Engineer: The target is a response regulatory domain-containing protein, possibly just one domain of it.

Target sequence: MTPPLDLPHEKKTILHICQREMLRPLRDQILKLSGFEVQSTCSADEALSMFWASQFDLVLIDVEGQTAVHDAERLCSEIKTAQHEQLVAYVCNWRVAIHTDCPDEILRTEFDPEAFVGGVRKTLEVH

Starting binder sequence: RRRRRRRRRRRKKKLLKLLKKYRKEHKEFLKEELKAGIITKKEFEEQLPLEDKYFKKLKKLIEAA

Here is the predicted structure of the unmutated complex.
Amino acid sequence: MTPPLDLPHEKKTILHICQREMLRPLRDQILKLSGFEVQSTCSADEALSMFWASQFDLVLIDVEGQTAVHDAERLCSEIKTAQHEQLVAYVCNWRVAIHTDCPDEILRTEFDPEAFVGGVRKTLEVH
Amino acid sequence: RRRRRRRRRRRKKKLLKLLKKYRKEHKEFLKEELKAGIITKKEFEEQLPLEDKYFKKLKKLIEAA
Repeated sequence: MTPPLDLPHEKKTILHICQREMLRPLRDQILKLSGFEVQSTCSADEALSMFWASQFDLVLIDVEGQTAVHDAERLCSEIKTAQHEQLVAYVCNWRVAIHTDCPDEILRTEFDPEAFVGGVRKTLEVH
Repeated sequence: RRRRRRRRRRRKKKLLKLLKKYRKEHKEFLKEELKAGIITKKEFEEQLPLEDKYFKKLKKLIEAA
């Protein structure tokens, strides 16, 4: 017999980097409502400081537009160099061209909150 | 308890205000991408109803918090 209704998952901790200050708290709230613990920043330098100060199950980098790709790739490379096994995912729309192996997943969710949460969950489950 | 409810209401109100502002600014962003040729007119027109749908979903999630 399966357990009764899904128990709250052990809370996974996410480091969320989003340069768009209006979008960041919205996505943070979606993740928190979905059962995740979230620390977030709009700065790559602050993200690295937070990464070194704590442990995270996922580093989630918003790549909102083609101009954000370079900074995201740099941040991902620095994190993976420091800890190869650190799970890293990008979140971007279909318009952003990314040709890279650095992140473990690229989540193309646009503005769909259900696809966003689903992608994050699948990333944590398969890895 | 009263302090937690007041903080939750303020956070919700702030998030709903941010959502309205984000939607408006993102619509302008899409218009700029169209002008710049980064997206086609077909892509722009397909995106607008998706934005409305996702905005409504996100608003409901915030309101339920």

Analyst: All structures and binding outcomes here are computed predictions, not laboratory measurements.

Engineer: What does the first trial, H26S+Q47L+Y54F, do to the binder?

Analyst: It is predicted to be harmless, with no gain, so the starting design stays. Binder position 26 leaves target F111, while L47 reaches it, giving up a hydrogen bond to target E110. Binder F54 trades target D112 for L23 and P113. Gains and losses may cancel.

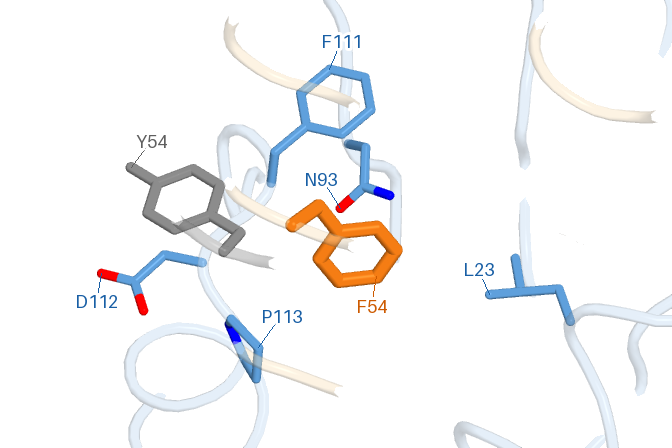
Y54F near target L23, F111 and P113, with the old side chain gray, the new one orange and target residues blue. Only one of the repeated predictions is pictured each time, with dashes for its possible hydrogen bonds; the text goes by what most predictions agree on, which may be fewer bonds.

Engineer: What about L18F+E33Y+E43Y?

Analyst: That is predicted to be harmful, and the binder can no longer be placed reliably. Binder L18 lay against target M22 and P25, E33 paired with target R95, and E43 touched target W94. The larger rings may not fit, but none can be blamed individually.

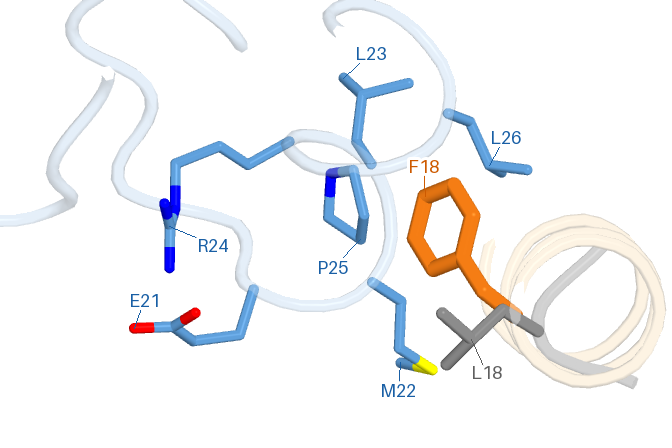
L18F laid onto the earlier design's pose, near target M22, P25 and L26.

Engineer: And K57E, in the binder's second helix?

Analyst: The reversal is predicted to be harmful, again leaving the placement uncertain. The lysine formed salt bridges with target D112 and E114, which would probably repel a glutamate.

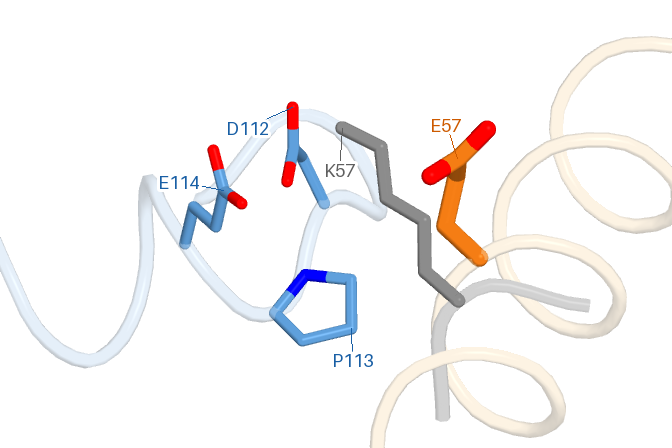
K57E beside target D112, P113 and E114.

Engineer: How does L19Q fare?

Analyst: It is predicted to be neutral and is not kept. Glutamine rests against target L26 as leucine did, suggesting this spot tolerates a polar side chain.

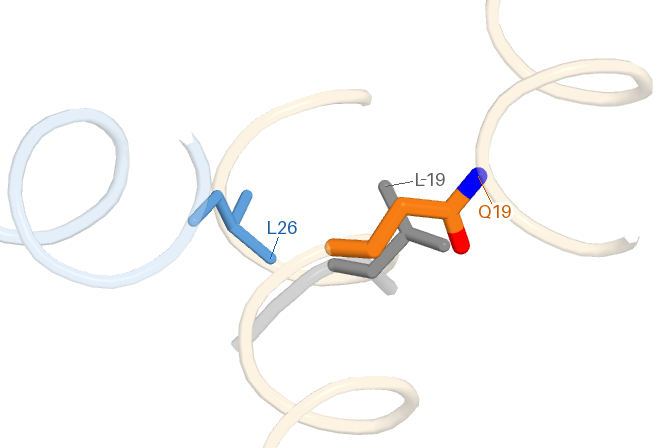
L19Q beside target L26.

Engineer: What happens with E25D, in the first helix?

Analyst: This replacement is predicted to be helpful, giving the best design so far. Aspartate keeps the contact with target M22 and adds a salt bridge to target R20, perhaps because the shorter chain positions its charge better. Binder L18 also reaches target L26.

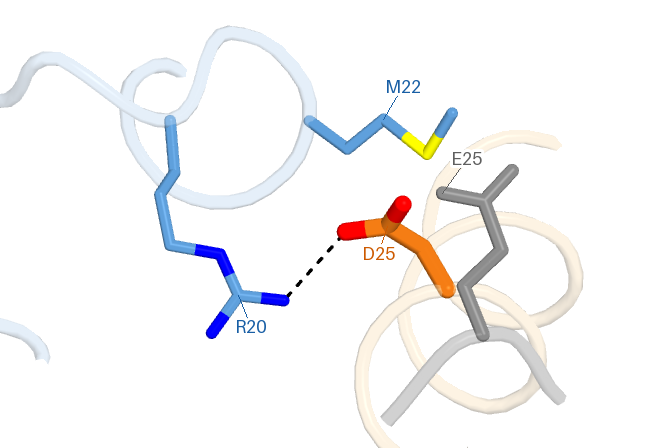
E25D with target R20 and M22.

Engineer: And R11Q on that design?

Analyst: Harmless, by prediction, and not carried forward. Arginine only grazed target Q29, and glutamine hydrogen-bonds to it without apparent benefit.

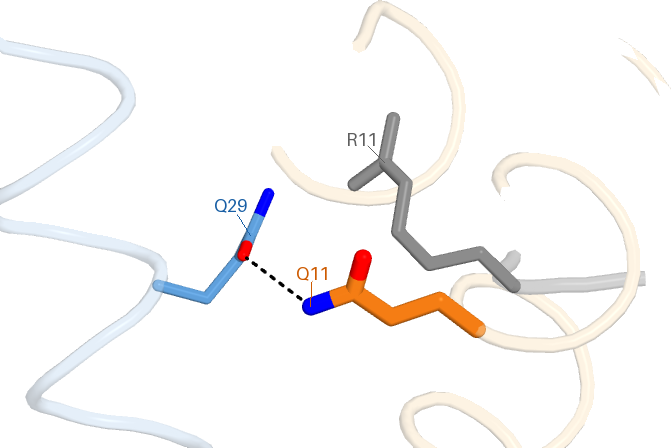
R11Q beside target Q29.

Engineer: What does L18I+K21M+L50K do?

Analyst: Together they are predicted to be helpful, and this becomes the best design so far. Binder I18 retains target M22, P25 and L26, while binder M21 offers target M22 an uncharged neighbor. Binder K50, where leucine had no stable contact, brushes target E110. Target R20 loses its salt bridge to binder D25 but gains a hydrogen bond from binder Y22. No single replacement can take the credit.

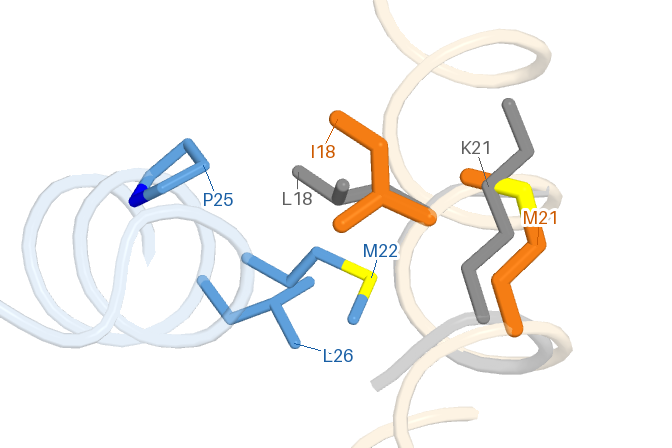
L18I and K21M near target M22, P25 and L26.

Engineer: How about F29I+E51Q+Y54F?

Analyst: The set is predicted to be very harmful, with no dependable binding arrangement. Binder E51 and Y54 both lay against target F111, and binder F29 skimmed target R95. Disturbing both neighbors of that target ring may matter, but the cause is unresolved.

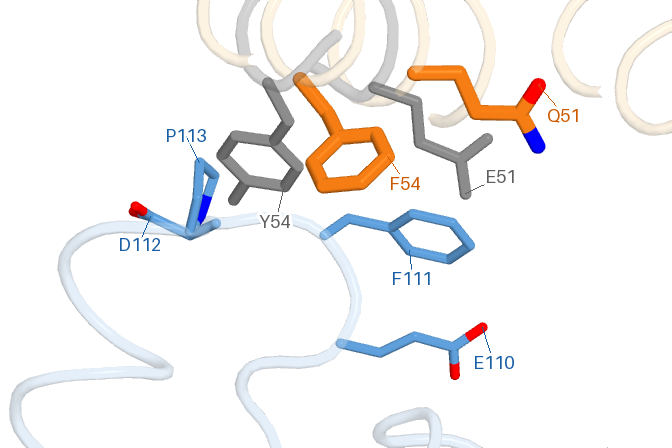
Y54F and E51Q near target E110, F111, D112 and P113.

Engineer: What does D25S change?

Analyst: It is predicted to be harmful. Serine hardly reaches target M22, which aspartate rested against. The salt bridge to target R20 was already absent, so lost packing is a plausible cause, though charge may still count.

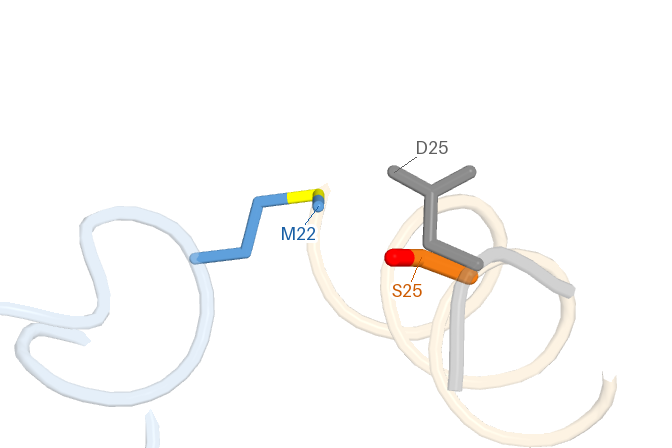
D25S beside target M22.

Engineer: And I18V?

Analyst: Trimming this side chain is predicted to be harmful. Valine keeps target M22 and L26 but loses P25, suggesting that this nonpolar patch needs the reach of leucine or isoleucine.

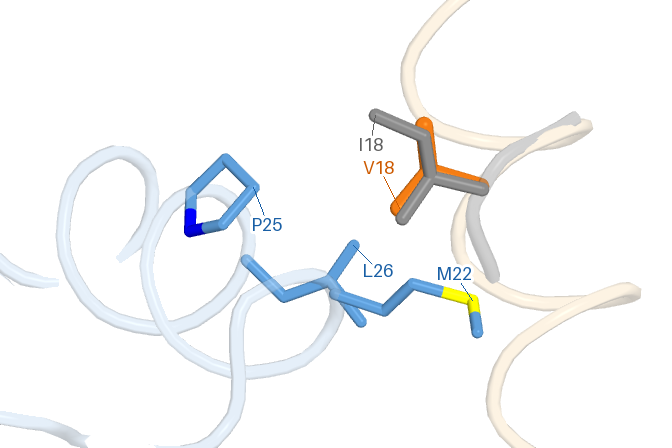
I18V near target M22, P25 and L26.

Engineer: What does Q47L do by itself?

Analyst: Alone, it is predicted to be very harmful. Glutamine hydrogen-bonded to target W94 and E110. Leucine touches target W94 and F111 but cannot make those bonds, and binder Y22 loses its bond to target R20. The first trial tolerated this leucine, so its cost seems to depend on its surroundings.

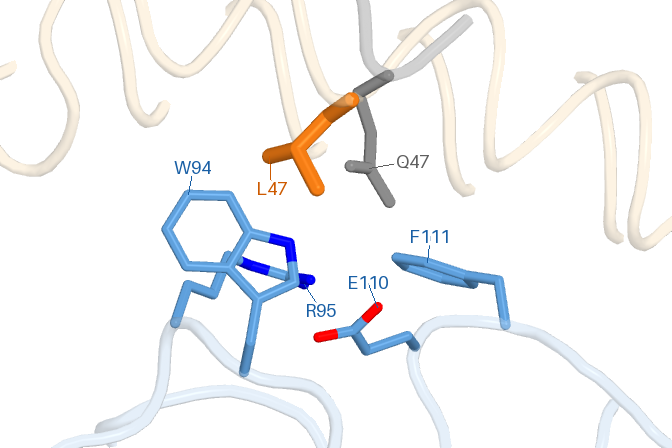
Q47L among target W94, R95, E110 and F111.

Engineer: And Q47S at the same position?

Analyst: Serine is also predicted to be very harmful. It loses both hydrogen bonds and only skims target W94 and R95, while binder I39 leaves target W94. Polarity without length appears insufficient.

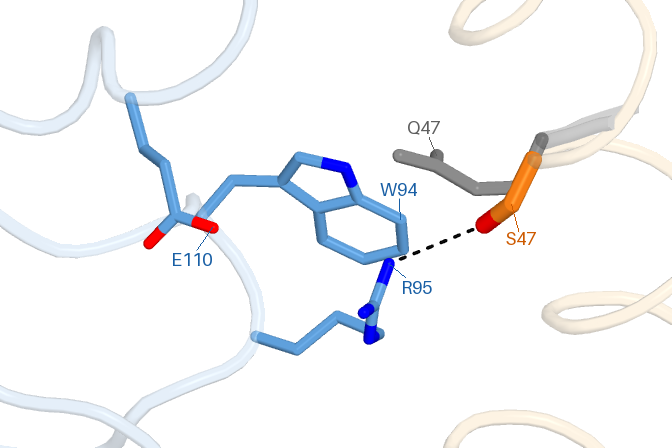
Q47S near target W94, R95 and E110.

Engineer: How does L58V turn out?

Analyst: The prediction is that it is harmful. Leucine spanned target L26 and I30, whereas valine reaches only I30, probably leaving this hydrophobic surface less well covered.

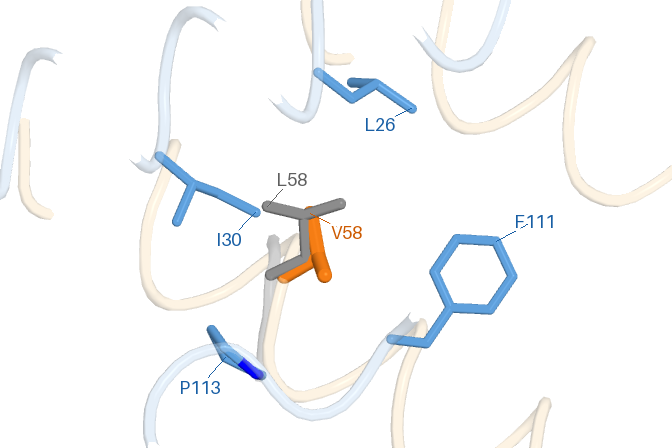
L58V near target L26 and I30.

Engineer: What about E33S+A36S+Y54W?

Analyst: That combination is predicted to be harmful. Binder S33 loses the salt bridge to target R95, and position 36 has no lasting target contact either way. Binder W54 keeps target F111 and D112 and adds E110, but binder Q47 loses its hydrogen bond to target W94. Either loss could contribute.

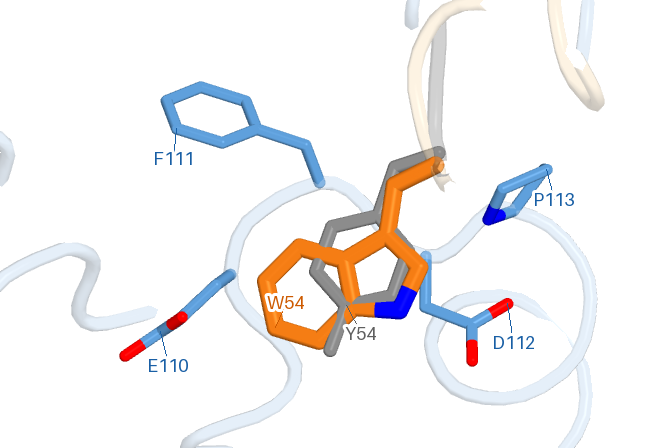
Y54W near target E110, F111 and D112.

Engineer: And Y22W+E43L+E51N?

Analyst: These are predicted to be harmful together. Binder W22 keeps tyrosine's nonpolar partners, target M22, L23, L26 and F111, but not its hydrogen bond to target R20. Binder L43 still touches target W94, while binder N51 lets go of target F111. Their separate effects are unknown.

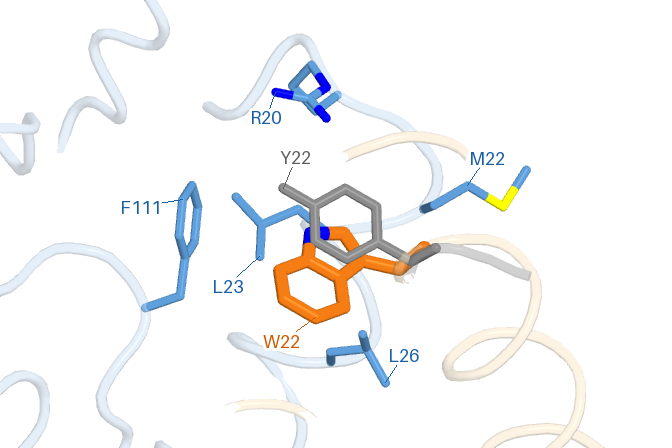
Y22W among target R20, M22, L23, L26 and F111.

Engineer: What comes of H26E+Q47L+L61M?

Analyst: The trio is predicted to be helpful and becomes the best design so far, with the binder shifting on the target. Binder E26 trades histidine's contact with target F111 for a salt bridge to target R20. Binder M61 extends from target P113 to I30 and E114. Binder L47 again swaps hydrogen bonds for contact with target F111. Both trials that tolerate it also replace H26, so those positions may be coupled, though no variant isolates the pair.

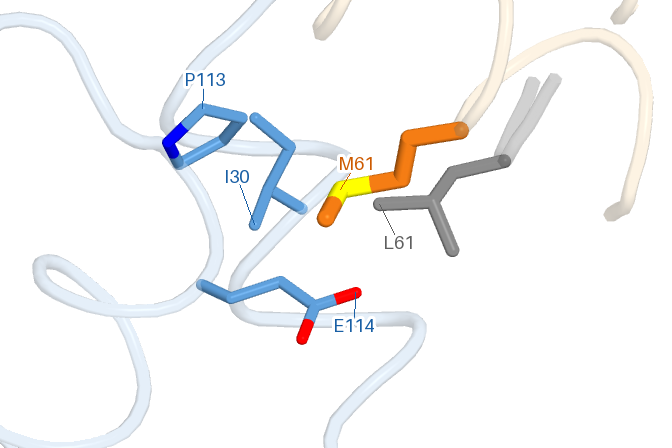
L61M near target I30, P113 and E114.

Engineer: What does E51A do to that design?

Analyst: It is predicted to be very helpful and is carried forward. Alanine touches target F111 as glutamate did, so the contacts explain little. A small nonpolar group may suit that ring and spare a negative charge near acidic target E110 and D112. The uncharged glutamine and asparagine came only with other replacements, so they cannot settle this.

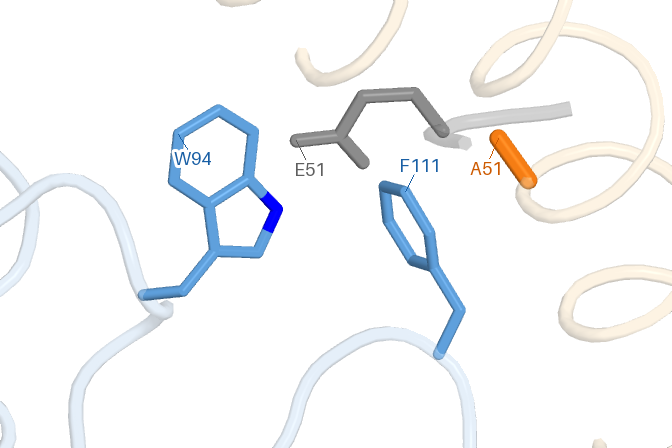
E51A near target W94 and F111.

Engineer: And E33N+F44A+Y54F?

Analyst: This trial is predicted to be harmful. Binder N33 loses the salt bridge to target R95, and binder I38 also leaves that arginine. Binder A44 grazes target W94, where phenylalanine had no stable contact, and binder F54 adds target L23 to F111 and P113. Releasing target R95 may outweigh the additions.

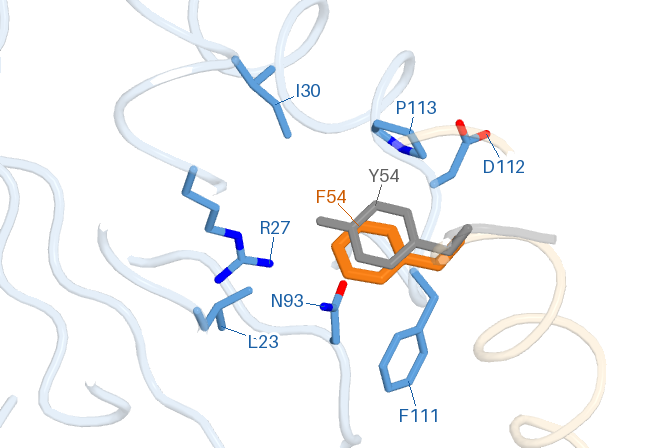
Y54F near target L23, F111 and P113.

Engineer: Which design is best overall?

Analyst: The one carrying L18I+K21M+E25D+H26E+Q47L+L50K+E51A+L61M. It is predicted to bind far better than the start, and its modelled interface is confident.

Final binder sequence: RRRRRRRRRRRKKKLLKILKMYRKDEKEFLKEELKAGIITKKEFEELLPKADKYFKKLKKMIEAA

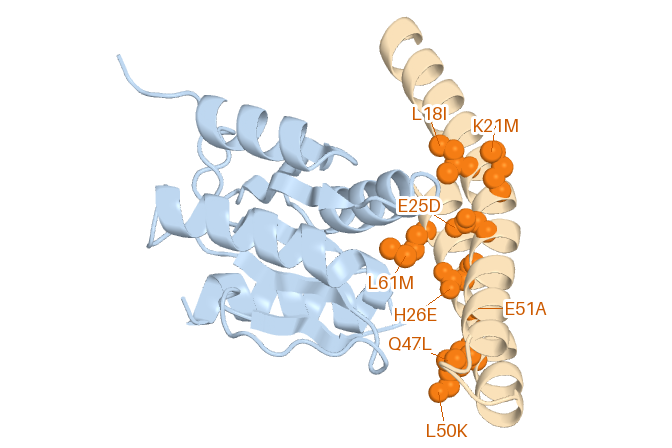
The final complex, with the target pale blue, the binder pale orange and side chains that differ from the start as orange spheres.

Engineer: What does this target want from a binder?

Analyst: The predictions favor nonpolar coverage flanked by complementary charges. Binder I18, M21, Y22, L58 and M61 cover the surface formed by target M22, L23, P25, L26, I30 and P113. Around target F111, they favor a small alanine at binder 51, alongside L47 and Y54, although position 54 was never varied alone. They also favor acidic side chains at binder 25 and 26 facing target R20, probably glutamate at 33 facing target R95, and lysine at 57 facing target E114.

They disfavor valine at binder 18 or 58, serine at 25 or 47, and a negative charge at 57. Binder 47 depends on context: glutamine's hydrogen bonds to target W94 and E110 appear important in the earlier arrangement, and leucine features in an improvement only together with binder E26 and M61.